The target is the Mu-like prophage FluMu DNA-binding protein Ner, from Enterobacterales.

Target sequence: MDWSRARIVMALHEKKWSLRRLSTHHGYSDPTTLKVALDRPWKKGERLIAEAIGVHPDVIWPSRYSEKDHFAQNN

Starting binder sequence: SINLSENLSADDLDKILSGKFSEKTIRKIAKEVAKKMKEKGIPAKEVKSFLKMIKDLDSYLDLIDVLVAFAKDFMSNEEIIEILKSQ

Predicted structure:
């Protein structure tokens, strides 16, 4: 089951990140950019968020990743 | 029908909150979100934890991150817009 938006943001904050700060850290001029991944599929944004939390994106958003995607990304 | 409630994404809500409302008003909105969580049956412990997080954050922008995430999780866009208009 996909993580809730609240769970994602709390996990980032436990790692001393916010979505705004993570967005500017990765070079986005709009600090709201990574919030897009909370609402809709976007593989790059999902990877950046998951990396900051310390898990694979398919742990956070299982519904967005197929069995092929899980296998390919884990290898 | 087509309205703002169908098009209010998390990043749009962030821009509205950060561009139009003072920190005092953001904290008032967070209390209204907590009230809605209670009405929807969220356990009191979880609601209290949300309010404690909102109270303890000293960064306006981190506060908005948390508020946006919780509002979008627990409220319809129509409910969010109604709260925003009442401010």
């Amino acid at each position: 089951m996909d993580w809730s938006r609240a769970r994602i943001v709390m996990a980032l904050h436990e790692k001393k990140w916010s979505l705004r700060r993570l967005s500017t850290h990765h070079g986005y001029s709009d600090p709201t950019t990574l919030k897009v991944a909370l609402d809709r599929p976007w593989k790059k944004g999902e990877r950046l968020i998951a990396e900051a939390i310390g898990v694979h994106p398919d742990v956070i958003w299982p519904s967005r990743y197929s069995e092929k995607d899980h296998f390919a990304q884990n290898n | 029908s087509i309205n703002l409630s169908e098009n209010l994404s998390a990043d749009d809500l962030d821009k509205i909150l950060s561009g139009k409302f003072s920190e005092k008003t953001i904290r008032k909105i967070a209390k209204e979100v907590a009230k809605k969580m209670k009405e929807k049956g969220i356990p009191a412990k979880e609601v209290k934890s949300f309010l404690k997080m909102i109270k303890d954050l000293d960064s306006y922008l981190d506060l908005i991150d948390v508020l946006v995430a919780f509002a979008k999780d627990f409220m319809s866009n129509e409910e969010i817009i109604e709260i925003l208009k009442s401010q």

All structures and binding effects here are computed, not measured, and may be mistaken.

With the starting binder as the template, indicate whether mutating it with V66A, A69E and F70R raises, lowers or preserves predicted binding. It lowers it sharply, leaving no reliable pose. In the template's fourth helix, Ala69 rests against target Arg5 and Val9, Phe70 against target Ala6, and Val66 grazes target Val9 and His13. Bringing charges onto this largely nonpolar patch may be the problem.

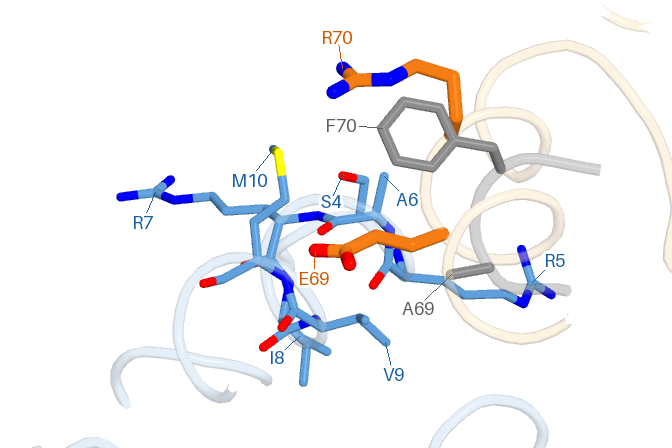
A69E and F70R on the template's pose near target Arg5, Ala6 and Val9, with old side chains gray, new ones orange and target residues blue. These views use one predicted model apiece and draw its polar contacts as dashes; the text counts only contacts that most of the models share.

What consequence do D14E, M53K and K72E have for binding? Predicted binding becomes much weaker, and the mutant cannot be placed with confidence. Binder Asp14 pairs with target Arg20 and Lys35, Met53 lies against target Met10, and Lys72 meets target Arg5. Lysine is plausibly a poor neighbor for Met10, although the mutations are not tested separately.

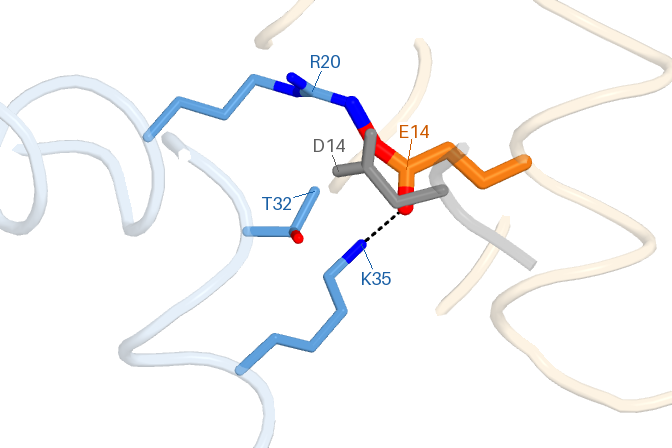
D14E beside target Arg20, Thr32 and Lys35.

True or false: the D14N, L61I, K72H mutant binds less tightly than the template. True, and by a wide predicted margin, with no dependable pose. Asparagine cannot keep binder Asp14's salt bridges, isoleucine reshapes the side chain lying against target Arg20, and histidine shortens the one at target Arg5. Which matters most is unclear.

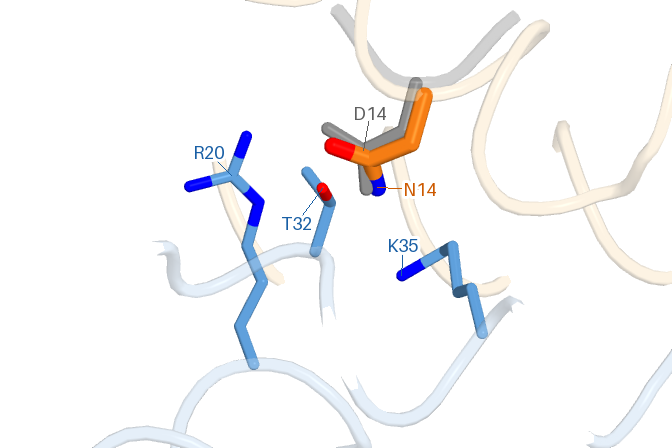
D14N on the template's pose, near target Arg20, Thr32 and Lys35.

Indicate whether K35E, D56E and L57I raise, lower or preserve binding. They raise predicted binding greatly, and this mutant becomes the template. In the binder's loop before helix 4, Leu57 only brushes target His13, whereas Ile57 settles against it, perhaps because its branched shape fits better. Binder positions 35 and 56 make no lasting contact before or after, though they could help indirectly.

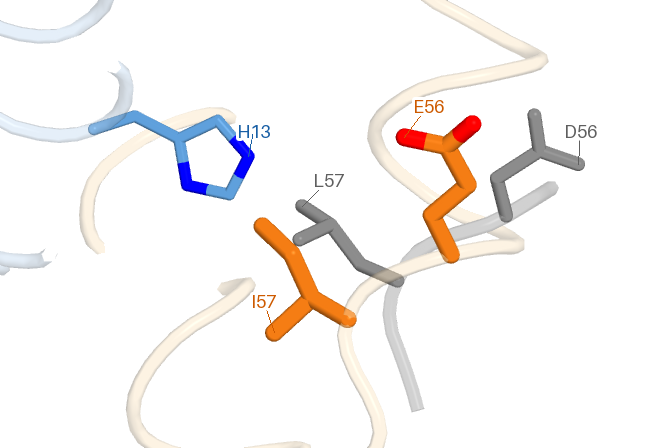
L57I and D56E near target His13.

What do A10T, F70L and D73K do to binding? Predicted binding weakens severely, and no trustworthy pose remains. Binder Asp73 hydrogen-bonds to target Ser4 and the backbone of Arg5 and Ala6, and pairs with Arg5's charge. Carboxylates suit the exposed backbone NH groups at the start of a helix, a role lysine cannot fill. Binder Phe70's contacts with target Ala6 and Met10, and Ala10's with target Leu38 and Asp39, are also at stake.

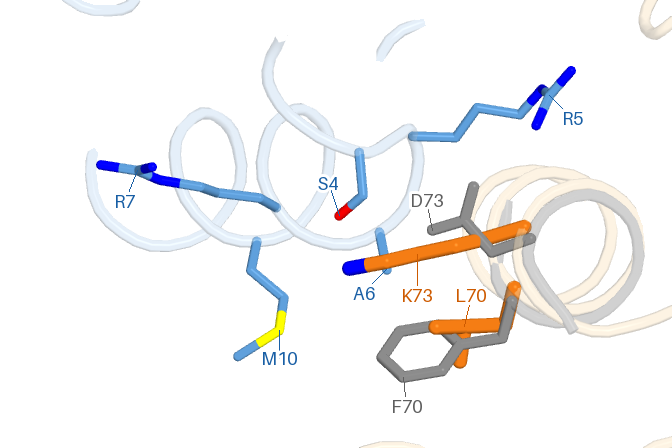
D73K and F70L on the template's pose, near target Ser4, Arg5, Ala6 and Met10.

True or false: the D11E, L61A, D65N, D73E mutant binds less tightly than the template. True; it is predicted to bind far less tightly, with no well-defined pose. Binder Asp65 hydrogen-bonds to the backbone of target Leu19 and Arg20 and pairs with Lys35, so neutralizing it is probably costly. Meanwhile, binder position 61 offers target Arg20 less surface, and the acids at 11 and 73 lengthen.

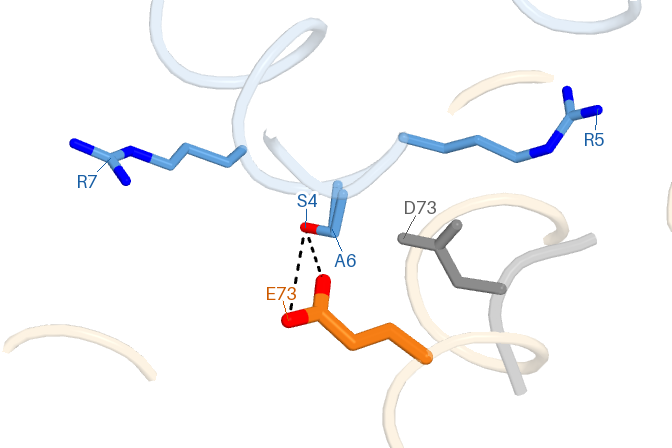
D73E beside target Ser4, Arg5 and Ala6.

Indicate whether D14A, K15L, D62M and D65E raise, lower or preserve binding. They lower it steeply in the prediction, which finds no convincing pose. Binder Asp14, Lys15 and Asp62 give up the charges that pair with target Arg20 and Lys35, Asp30, and Arg21, respectively. Glu65 keeps its charge but may be too long for Asp65's backbone hydrogen bonds.

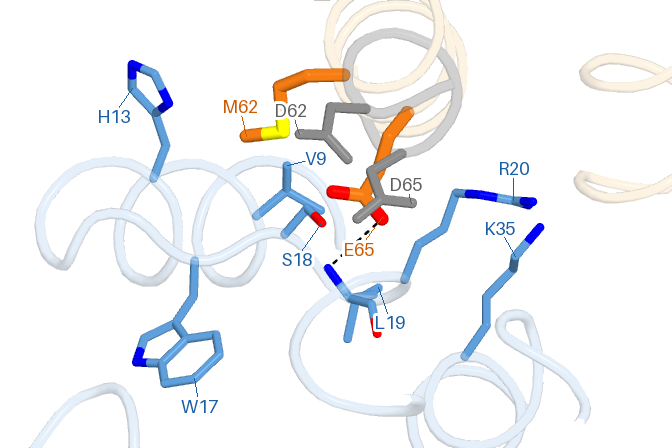
D65E and D62M near target Ser18, Leu19, Arg20 and Lys35.

What consequence do L61V, D62E, F70T and D73E have for binding? Predicted binding becomes far weaker, and the pose is uncertain. Binder helix 4 keeps its charges, but its nonpolar groups at target Arg20, Ala6 and Met10 shrink, and the acids at target Ser18 and Ser4 lengthen. Charge alone seems insufficient without the matching shape.

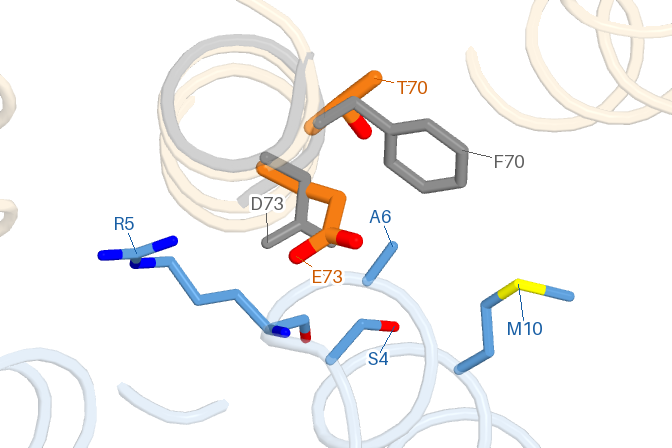
D73E and F70T on the template's pose, near target Ser4, Ala6 and Met10.

True or false: the E6P, F50L, D58K mutant binds less tightly than the template. False; it is predicted to bind more tightly and becomes the template. None of these positions steadily touches the target, so direct contacts do not explain the gain. Elsewhere, binder Glu56 gains a hydrogen bond to target His13 and Asp65 a salt bridge to target Arg20, while binder Ala10 and Asp11 lose contacts.

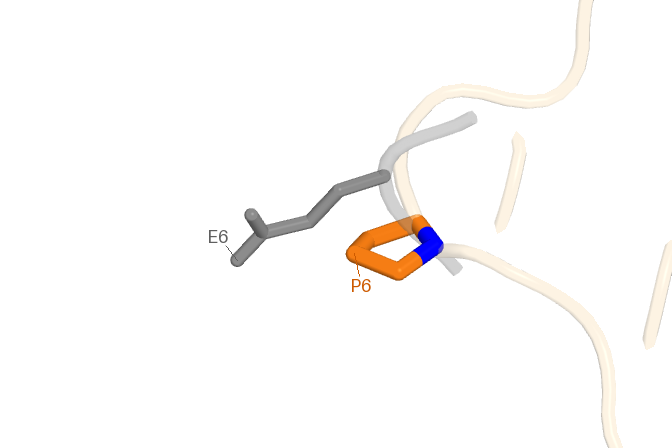
E6P, with the old binder laid onto the new pose and no target residue close enough to draw.

Indicate whether A10Q, I57L, D62N and D73L raise, lower or preserve binding. They lower predicted binding drastically, and no credible pose emerges. Leucine cannot make binder Asp73's hydrogen bonds, a likely cause. The mutant also reverts position 57 at target His13, neutralizes Asp62 at target Ser18 and enlarges Ala10 near target Arg5.

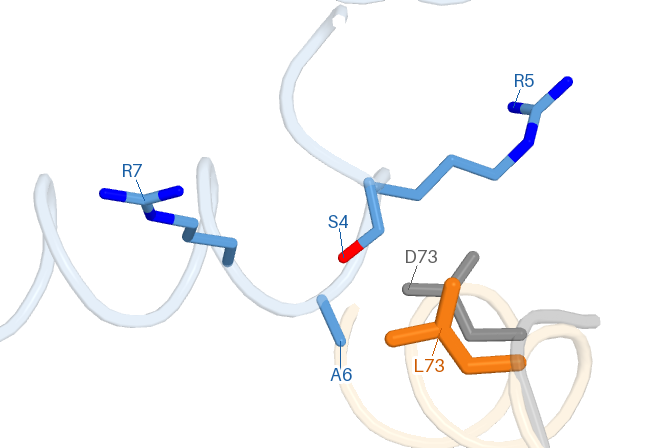
D73L on the template's pose, near target Ser4, Arg5 and Ala6.

How do D62Y, V66A and D73E affect binding? Predicted binding becomes weaker. Binder Tyr62 spreads over target Ser18, Arg20 and Arg21 but loses the Ser18 hydrogen bond. Binder Glu73 gains a salt bridge to target Arg5 and still bonds to its backbone, yet loses the hydrogen bonds to Ser4 and Ala6. Position 66 still only skims target Val9. The short aspartates appear better placed for hydrogen bonding.

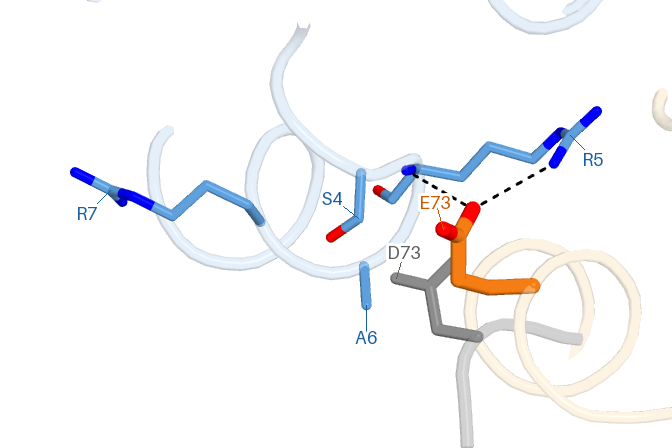
D73E next to target Ser4, Arg5 and Ala6.

True or false: the I57Q, A69S, F70V mutant binds less tightly than the template. True, with a large predicted loss. Binder Ser69 keeps alanine's contacts, but Gln57 scarcely reaches target His13, and Val70 leaves target Met10 and only grazes Ala6. The pose shifts, and binder Met53 and Glu56 also lose His13. Reduced nonpolar contact along this target helix is a likely explanation.

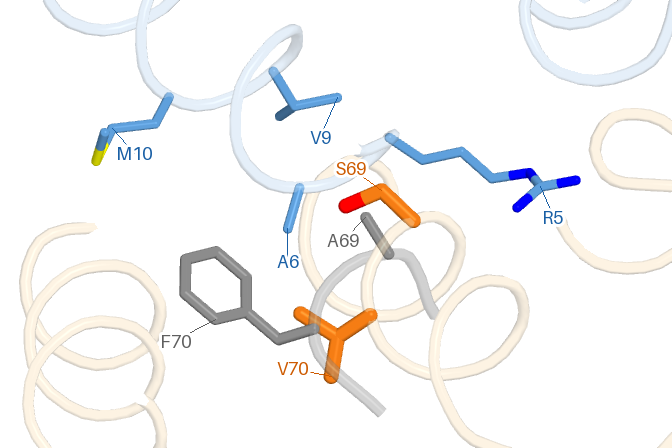
A69S and F70V near target Arg5, Ala6, Val9 and Met10.

Indicate whether D14S, G19E, E46L and K72M raise, lower or preserve binding. They raise predicted binding, and this mutant becomes the template. In binder helix 3, Leu46 lies against target Met10, where glutamate made no steady contact; that nonpolar pairing may drive the gain. Binder Ser14 trades a salt bridge to target Lys35 for a hydrogen bond, so charge there seems dispensable. Binder position 19 still makes no stable contact, and 72 still only brushes target Arg5.

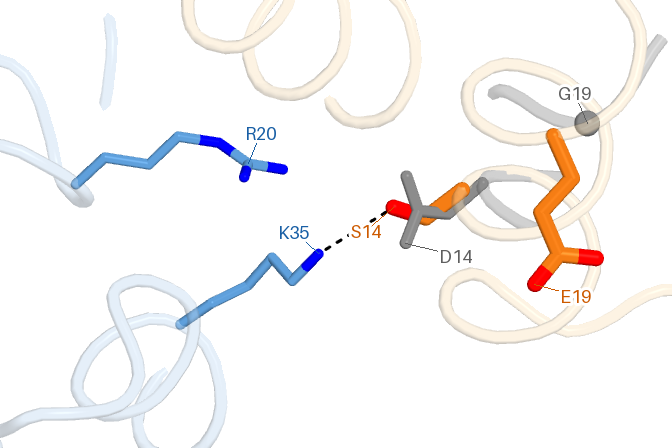
D14S and G19E, with target Arg20 and Lys35.

What consequence do L50F, L61E and F74H have for binding? Predicted binding becomes much weaker. Binder Glu61 still lies against target Arg20 but forms no salt bridge and loses Leu61's backbone hydrogen bond. Binder His74 hardly reaches target Ala6, which Phe74 contacts well. Both sites seem to prefer nonpolar groups, although reverting position 50, which has no steady target contact, could also matter.

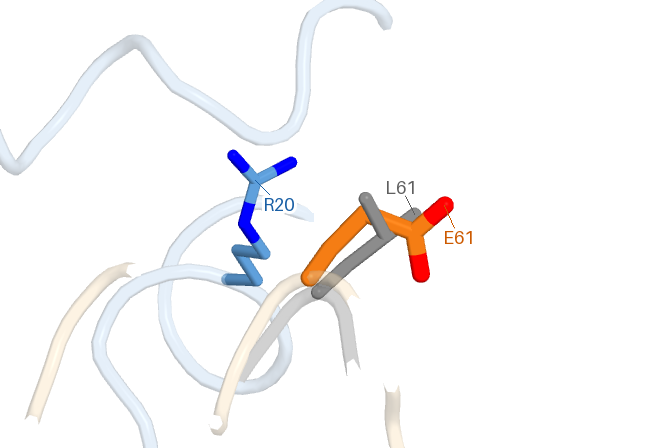
L61E beside target Arg20.

True or false: the A10S, L46A, D62S mutant binds less tightly than the template. True, it is predicted to bind less tightly. Binder Ser10 gains a hydrogen bond to target Asp39, but Ala46 no longer reaches target Met10, and Ser62 loses Asp62's hydrogen bond to target Ser18. The new bond apparently cannot offset these losses.

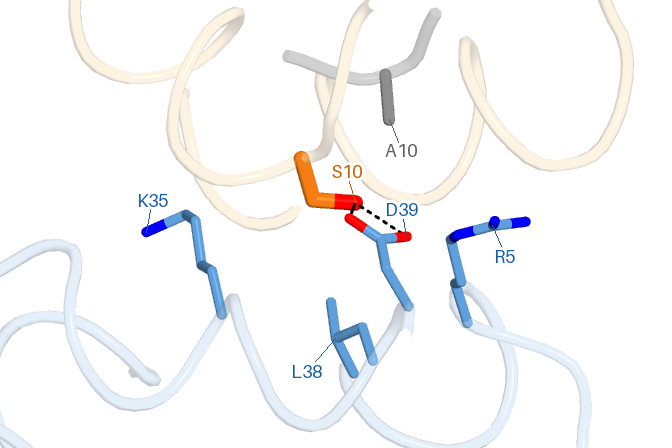
A10S near target Arg5, Leu38 and Asp39.

Indicate whether I57G, F70Y and D73N raise, lower or preserve binding. They lower predicted binding heavily, leaving the pose unresolved. Glycine removes the binder side chain at target His13, tyrosine adds a hydroxyl near target Ala6 and Met10, and asparagine takes away the charge at the start of that target helix. Any of these could contribute.

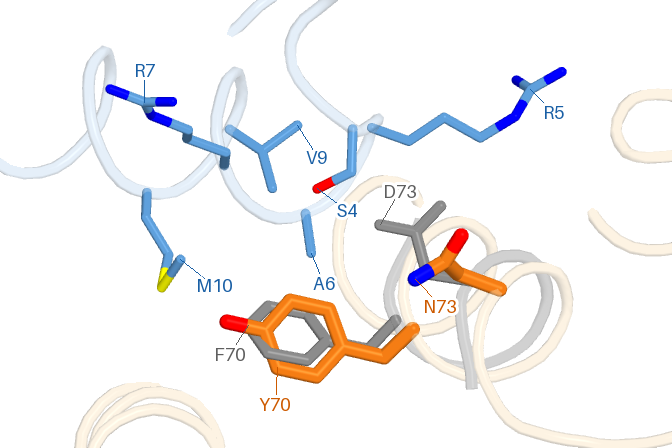
D73N and F70Y on the template's pose, near target Ser4, Arg5, Ala6 and Met10.

What do D11R, D65T and F70Y do to binding? Predicted binding becomes far weaker. Binder Arg11 removes a like-charge encounter with target Asp39 but gains no steady contact. Binder Thr65 touches target Leu19 while forfeiting the salt bridges to Arg20 and Lys35, probably a major cost. Binder Tyr70 keeps target Ala6 but loses Met10.

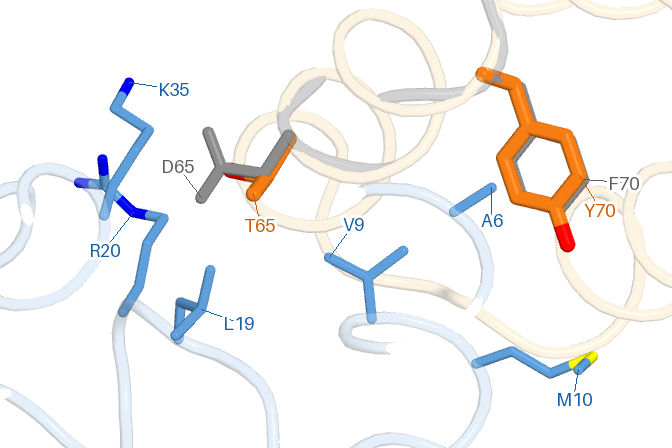
D65T and F70Y near target Ala6, Met10, Leu19, Arg20 and Lys35.

The best design carries E6P, D14S, G19E, K35E, E46L, F50L, D56E, L57I, D58K and K72M. It has a confidently modelled interface and is predicted to bind far better than the starting binder.

Its sequence: SINLSPNLSADDLSKILSEKFSEKTIRKIAKEVAEKMKEKGIPAKLVKSLLKMIKEIKSYLDLIDVLVAFAMDFMSNEEIIEILKSQ

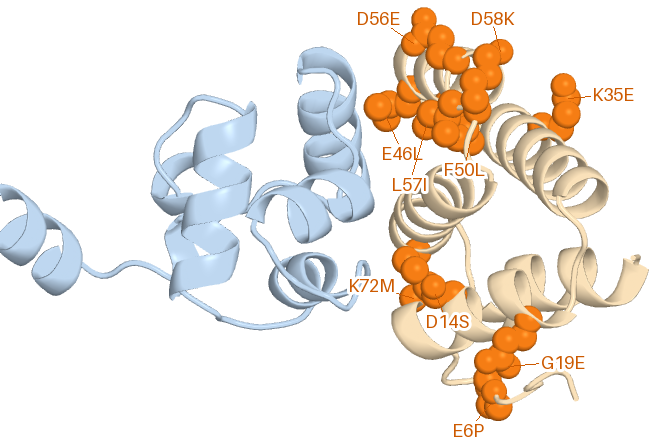
The whole final complex, with the target pale blue, the binder pale orange and side chains that differ from the start as orange spheres.

The predictions favor short acids at three positions on binder helix 4: Asp73 at target Ser4 and the Arg5 and Ala6 backbone, Asp65 at target Arg20 and Lys35, and Asp62 at target Ser18. They also favor nonpolar cover for the target helix bearing Ala6, Val9, Met10 and His13, supplied by binder Leu46, Met53, Ile57, Val66, a small Ala69, and the rings of Phe70 and Phe74. Binder Leu61 lies along target Arg20, while Glu56 and Ser14 hydrogen-bond to target His13 and Lys35.

Because every mutant combines mutations, these preferences are inferences. The predictions argue against lengthening or neutralizing the three aspartates, shrinking the larger nonpolar side chains or making them polar, and adding an acid at position 61 merely because an arginine is nearby.